Scientist: The target is the sulfur carrier protein TusA from Gammaproteobacteria: MVDSADSLPSCHAELDTTGLYCPEPIMLMHNKVRDMQAGEVLKVIASDPATTRDVPKFCGFLGHDLLHQCEQEGHYLYFIRLGHS

The starting design is a 94-residue minibinder: SSFIIFIWYDKDGNLRVKVRDERGNVWNYRMRSDEPDALEVVREVIRRVAEDIEELRRPRAEALIFFADRYGNRYLMLFRGGEVELLPYMPYHQ

The two are predicted to dock like this:
Amino acid sequence: MVDSADSLPSCHAELDTTGLYCPEPIMLMHNKVRDMQAGEVLKVIASDPATTRDVPKFCGFLGHDLLHQCEQEGHYLYFIRLGHS
Amino acid sequence: SSFIIFIWYDKDGNLRVKVRDERGNVWNYRMRSDEPDALEVVREVIRRVAEDIEELRRPRAEALIFFADRYGNRYLMLFRGGEVELLPYMPYHQ
Repeated sequence: MVDSADSLPSCHAELDTTGLYCPEPIMLMHNKVRDMQAGEVLKVIASDPATTRDVPKFCGFLGHDLLHQCEQEGHYLYFIRLGHS
Repeated sequence: SSFIIFIWYDKDGNLRVKVRDERGNVWNYRMRSDEPDALEVVREVIRRVAEDIEELRRPRAEALIFFADRYGNRYLMLFRGGEVELLPYMPYHQ
């Protein structure tokens, strides 16, 4: 299962929330997804550890797919595919 | 109907509330609360918001609630069936 050649999902948009704290990262995500279409992928970059709980719950509640979640250089990365409307 | 509710304190100590529904409607509130307990603060917010938003009073109404208190504590809560509950921290899968 461990794959040394990490393949991150490609994305249609990117949102940088570094330096922000709950609830701001989630509020910005909610705003951003409204401008996107179902099936599109949003990459979110965050520094707030609360996002590790909040992002999966946000996705589950709204019917979005969290395709990938990882940590990179002290930041959290989330790749979210928008669900059907 | 599904709602997302954000609750935080502004620099003046006012409790700020932003409510969004699945259609893109937005309601904003600025209020004060004397409640020391996070669940009670959120219950008070829901009661206030439900005065304006009829859909929140319906039995099938759901809301995911993100609350940041003035001390930096973060709460994730679910409103469902007229009740608010604190959600456990993921991952219980670890």

How does it sit?

Colleague: Its strands lie across the target's helices. Binder Phe6, Trp8 and Phe66 cover a patch formed by target Pro23, Ile26 and Met27, while binder Ile4 and Leu64 meet target Phe61. All structures and outcomes here are computed predictions, with no laboratory measurement behind them.

Scientist: The first round is R20I+F66W. Binder Arg20 touches target His30 and hydrogen-bonds to Asn31, near Arg34; binder Phe66 touches target Ile26 and Asp54. Is this a better binder?

Colleague: No, they're predicted to be on par, so the start remains the running best. Ile20 keeps only target His30, while Trp66 adds target Phe58 and a hydrogen bond to Asp54. Gains and losses may cancel.

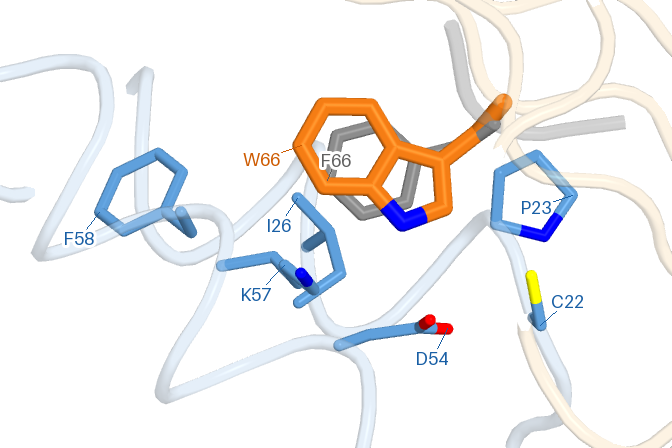
F66W, with the old side chain gray, the new orange, and target Cys22, Pro23, Ile26, Asp54, Lys57 and Phe58 blue. Here and below, any dashes link polar atoms that lie close in one sampled model; the text follows the consensus of the predictions, so the two can differ.

Scientist: F66G removes the ring lying against target Ile26 and Asp54. Is affinity enhanced?

Colleague: No, predicted affinity is greatly diminished, and no reliable pose emerges. Glycine probably leaves a cavity and loosens the strand.

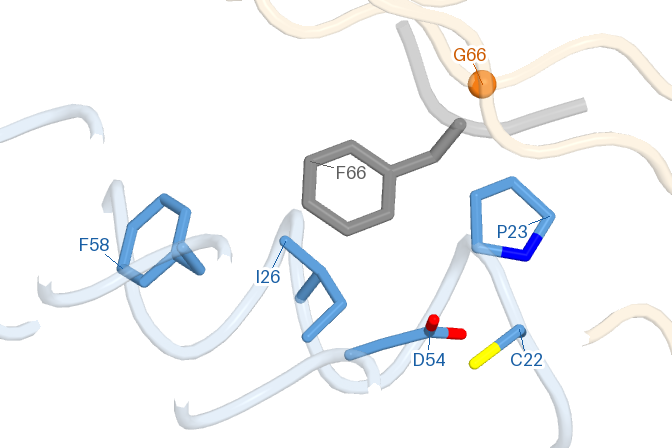
F66G beside target Ile26, Asp54 and Phe58.

Scientist: True or false: F66R, replacing that same ring, changes binding very little.

Colleague: False; modelled binding deteriorates sharply, with no dependable placement. A charge likely fits poorly beside target Ile26, even with Asp54 nearby.

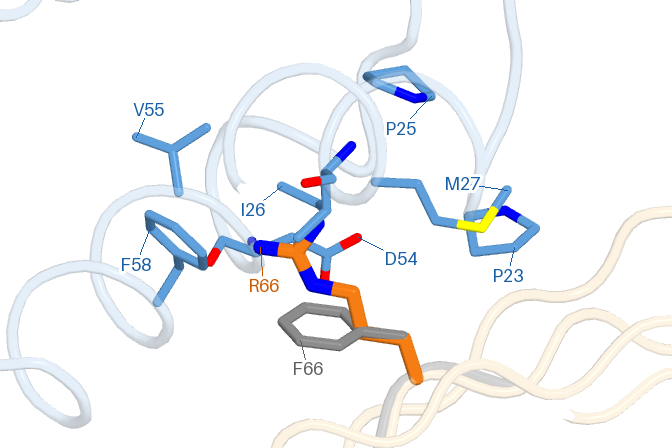
F66R laid onto the earlier pose, near target Ile26, Asp54 and Phe58.

Scientist: Binder Leu64 rests on target Lys57 and Phe61. What happens with L64F?

Colleague: Predicted binding goes far down, and the pose is uncertain. The space may be too tight for a rigid ring.

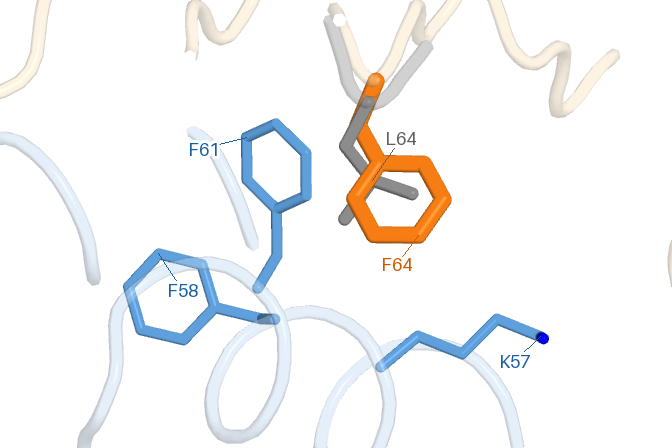
L64F beside target Lys57, Phe58 and Phe61.

Scientist: Is S2K+R20F bad news? Binder Ser2 touches target Phe61, and Arg20 sits by target His30, Asn31 and Arg34.

Colleague: No, good news: predicted binding rises greatly, making this the running best. Lys2 adds a hydrogen bond to the backbone of target Phe61, and Phe20 lies against target His30, Asn31 and Arg34. Both the new bond and relief of repulsion from Arg34 could help, but their shares can't be separated.

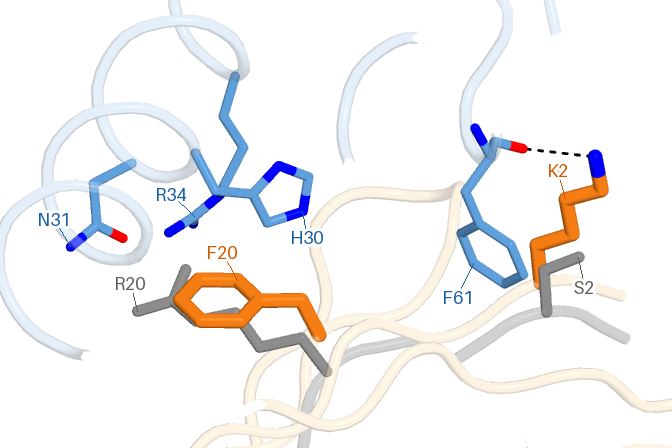
S2K+R20F with target His30, Asn31, Arg34 and Phe61.

Scientist: Binder Ala68 only grazes target Cys22 and Pro23. Does A68I make a better binder?

Colleague: No, it's predicted to be poorer. Ile68 reaches target Pro23, but binder Trp8 loses that contact, and binder Leu76 loses target Arg53. The bulk may displace its neighbours.

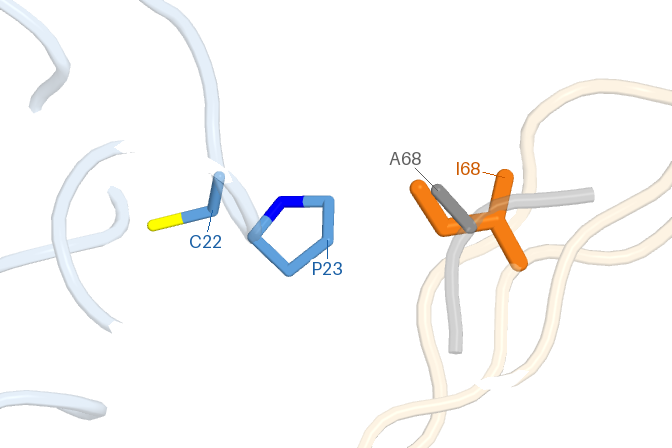
A68I beside target Cys22 and Pro23.

Scientist: Does W8K+K18T enhance affinity? Binder Trp8 covers target Pro23 and Met27, and binder Lys18 also meets Met27.

Colleague: No, computed affinity is diminished. Lys8 forms a salt bridge with target Glu24, while Thr18 hardly reaches Met27. The charge pair probably can't repay the lost nonpolar packing.

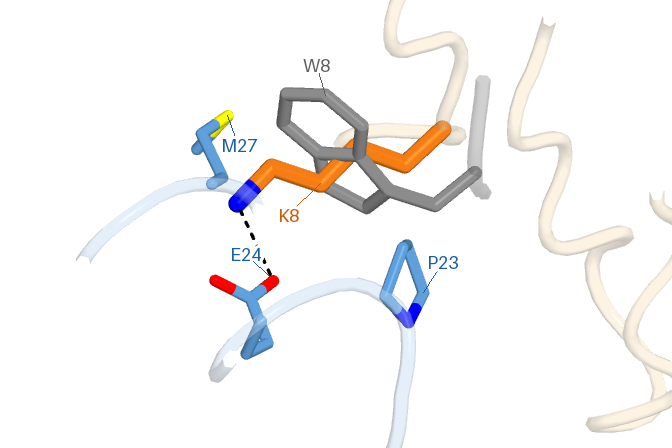
W8K with target Pro23, Glu24 and Met27.

Scientist: Binder Leu76 lies against target Arg53 and Lys57. True or false: L76N changes little.

Colleague: False; predicted binding deteriorates. Asn76 keeps target Lys57 and hydrogen-bonds to Asp54, but loses Arg53. Leucine seems better suited to the hydrocarbon stems of those charged residues.

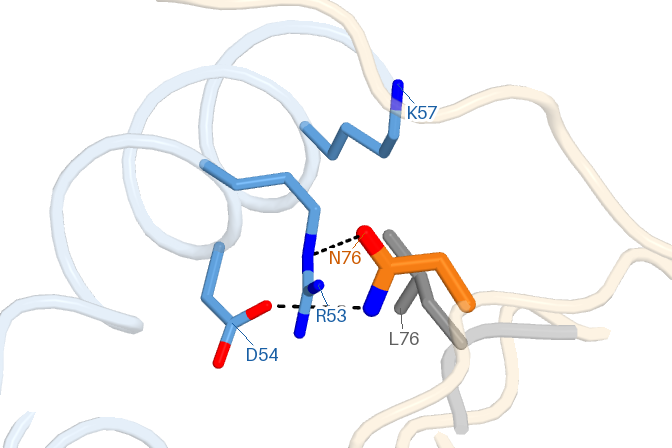
L76N beside target Arg53, Asp54 and Lys57.

Scientist: What happens when F66W alone is added to the running best, at the contact with target Ile26 and Asp54?

Colleague: Binding is expected to go down. Trp66 adds target Pro23, Phe58 and a hydrogen bond to Asp54, but binder Trp8 and Leu76 lose target Pro23 and Arg53, respectively. The larger ring may crowd the interface, a cost that R20I perhaps masked in the first round.

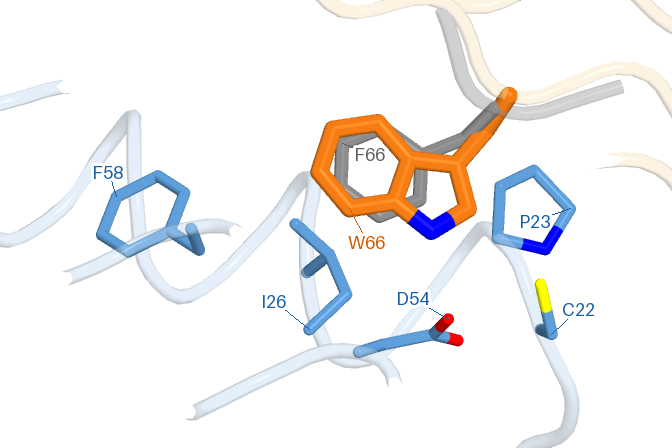
F66W among target Pro23, Ile26, Asp54 and Phe58.

Scientist: Binder Gly72 has no consistent target contact. Is G72R bad news?

Colleague: No, modelled binding rises, and G72R joins the running best. Arg72 only brushes target Tyr21, so the contacts don't explain the gain.

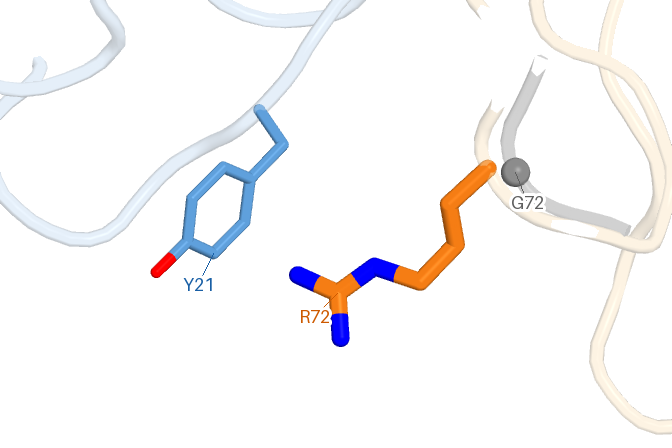
G72R near target Tyr21.

Scientist: Is W8M+R74N a better binder? Trp8 covers target Pro23 and Met27; binder Arg74 touches target Cys22 and forms a salt bridge with Asp48.

Colleague: No, it's poorer in the prediction. Met8 keeps both contacts, and Asn74 keeps Cys22 and makes a backbone hydrogen bond with target Arg53. The missing salt bridge may be responsible, though either mutation could contribute.

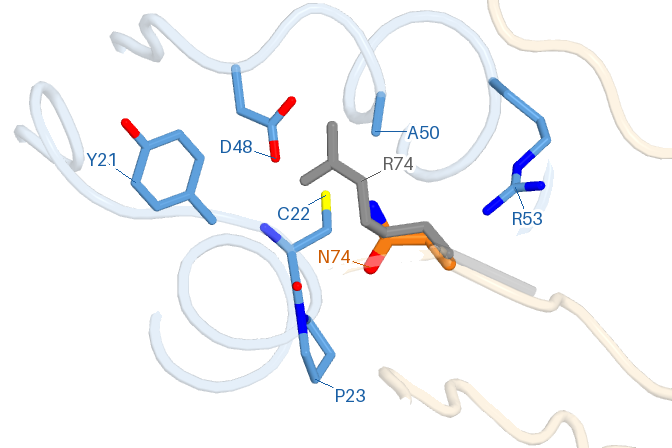
R74N with target Cys22, Asp48 and Arg53.

Scientist: Does L76Y, replacing the leucine against target Arg53 and Lys57, enhance affinity?

Colleague: No, predicted affinity is much diminished. Tyr76 keeps both and hydrogen-bonds to target Asp54, but binder Phe20 loses target Arg34. The ring may shift the binder; as with asparagine, bonding to Asp54 brings no net benefit.

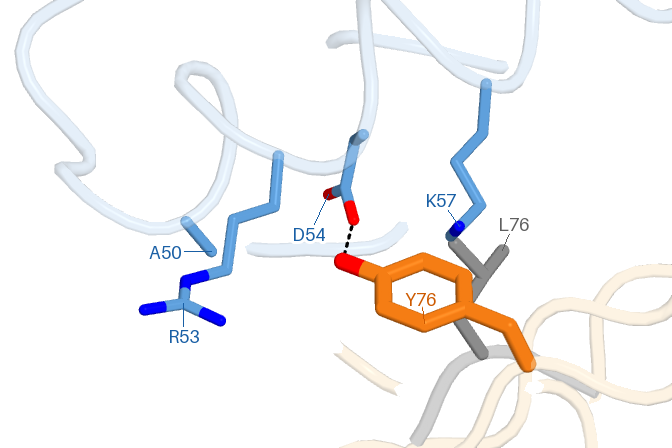
L76Y beside target Ala50, Arg53, Asp54 and Lys57.

Scientist: Binder Phe66 now touches target Ile26, Asp54 and Phe58, and binder Tyr89 meets target Arg53 from a loop. True or false: F66K+Y89E changes little.

Colleague: False; computed binding deteriorates severely, leaving no trustworthy pose. Burying lysine's charge is a plausible cause, echoing F66R, though Y89E's part is unknown.

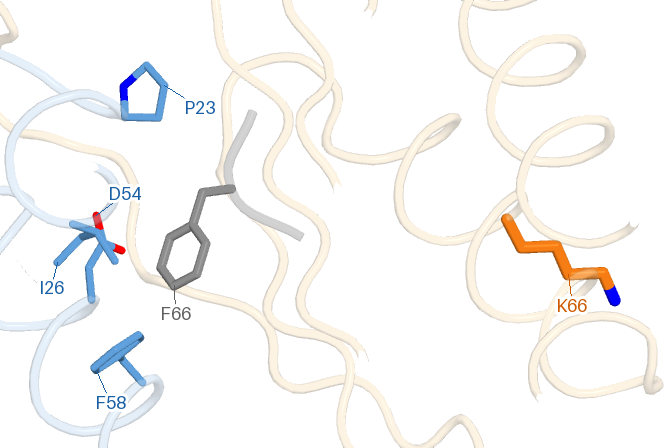
F66K laid onto the earlier pose, near target Pro23, Ile26, Asp54 and Phe58.

Scientist: Binder Phe67 just skims target Cys22. What happens with F67P?

Colleague: Predicted binding goes down. Pro67 makes no lasting contact, and binder Arg74 loses target Cys22 and its salt bridge with Asp48. Proline lacks a backbone amide hydrogen and probably distorts the strand.

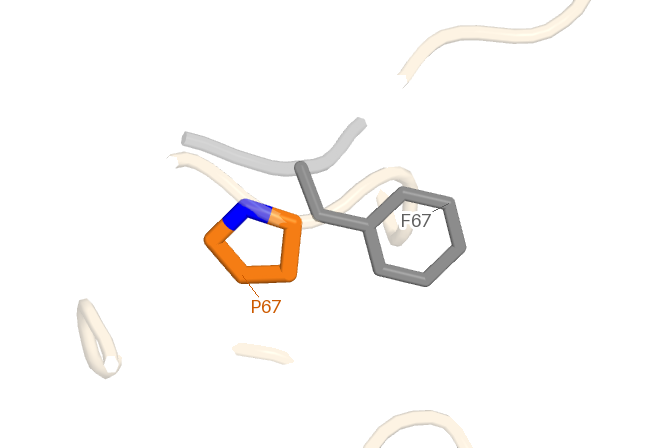
F67P, with no target residue close enough to be drawn.

Scientist: Is K2F+Y92T bad news? Binder Lys2 touches target Phe61 and bonds to its backbone; binder Tyr92, in a loop, has no regular contact.

Colleague: Yes, modelled binding suffers badly. Phe2 merely grazes target Leu62, and Thr92 stays unengaged. Binder Glu62, Leu64 and Arg74 also lose some packing. Losing the lysine's hold may matter, but the mutations aren't separated.

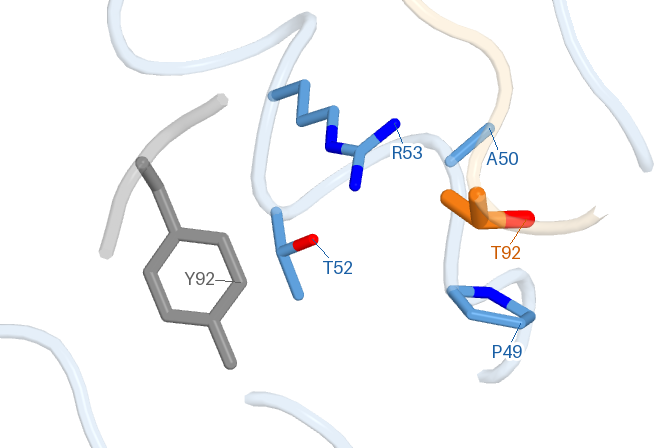
Y92T, with the old binder laid onto the new pose, near target Pro49, Ala50, Thr52 and Arg53.

Scientist: W8R+F66W replaces the ring on target Pro23 and Met27 and the one on target Ile26, Asp54 and Phe58. Is it a better binder?

Colleague: No, it's predicted to be poorer. Arg8 finds no stable partner, while Trp66 again adds target Pro23 and the bond to Asp54. F66W is unfavorable alone, and uncovering Met27 may also cost something.

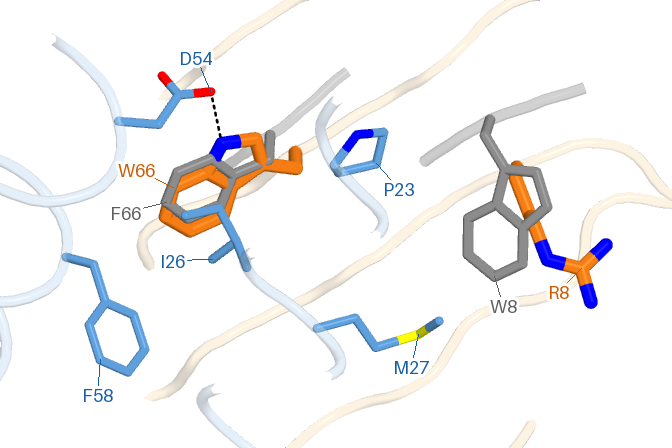
W8R+F66W with target Pro23, Ile26, Met27, Asp54 and Phe58.

Scientist: Binder Phe6 sits on target Pro23, Ile26 and Met27. Does F6W enhance affinity?

Colleague: No, expected affinity falls steeply. Trp6 trades target Ile26 for Glu24, binder Trp8 loses Pro23, and binder Gly24 loses its backbone hydrogen bond to target Arg34. Tryptophan seems too large to seat here.

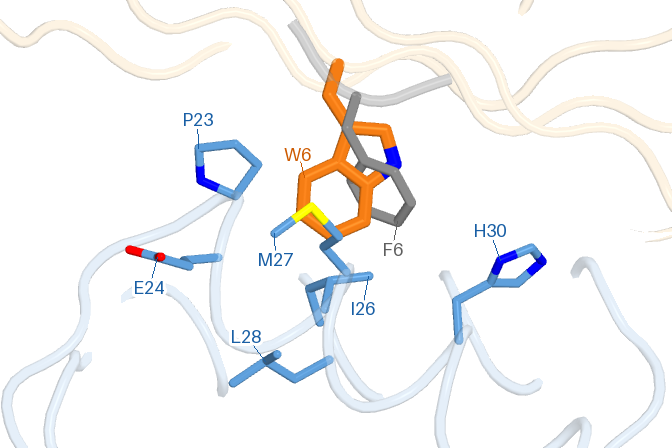
F6W among target Pro23, Glu24, Ile26 and Met27.

Scientist: Binder Ile4 touches target His30, Phe61 and Leu62. True or false: I4L changes little.

Colleague: False; predicted binding improves, and I4L is kept. Leu4 retains those partners and adds target Phe58. Branching farther from the backbone probably lets the same volume reach deeper.

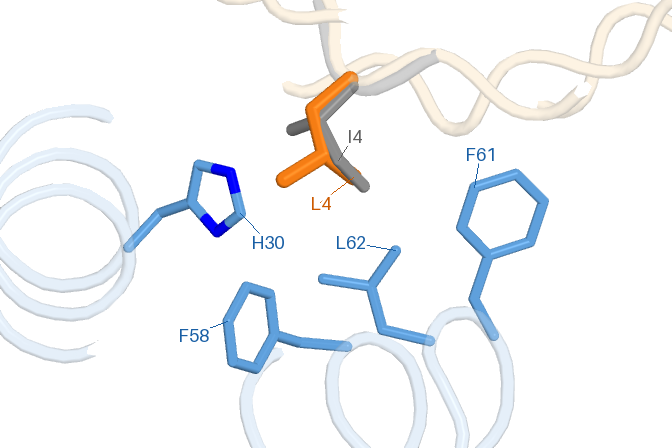
I4L with target His30, Phe58, Phe61 and Leu62.

Scientist: Which design ranks best overall?

Colleague: S2K+I4L+R20F+G72R, predicted to bind far better than the start, with a confidently modelled interface: SKFLIFIWYDKDGNLRVKVFDERGNVWNYRMRSDEPDALEVVREVIRRVAEDIEELRRPRAEALIFFADRYRNRYLMLFRGGEVELLPYMPYHQ

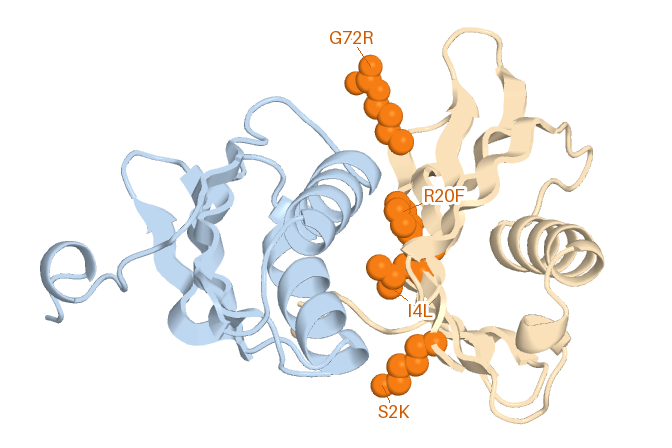
The final complex, target pale blue and binder pale orange, with side chains that differ from the start as orange spheres.

Scientist: What does this target want from a binder?

Colleague: The predictions favor a closely fitted nonpolar face. Binder Phe6 and Phe66 meet target Ile26, with binder Trp8 over target Pro23 and Met27. Leucine suits binder position 4 by target Phe58, and positions 64 and 76 along target Lys57.

Around that core, they favor binder Lys2 at target Phe61 together with binder Phe20 by target His30 and Arg34. They also favor binder Arg72, for unclear reasons, and keeping binder Arg74 paired with target Asp48.

They disfavor larger rings at binder positions 6 and 66, aromatics at 64 and 76, extra bulk at 68, glycine or positive charge at 66, and proline in the strand at 67. Here, a new polar bond is not predicted to make up for disturbed packing.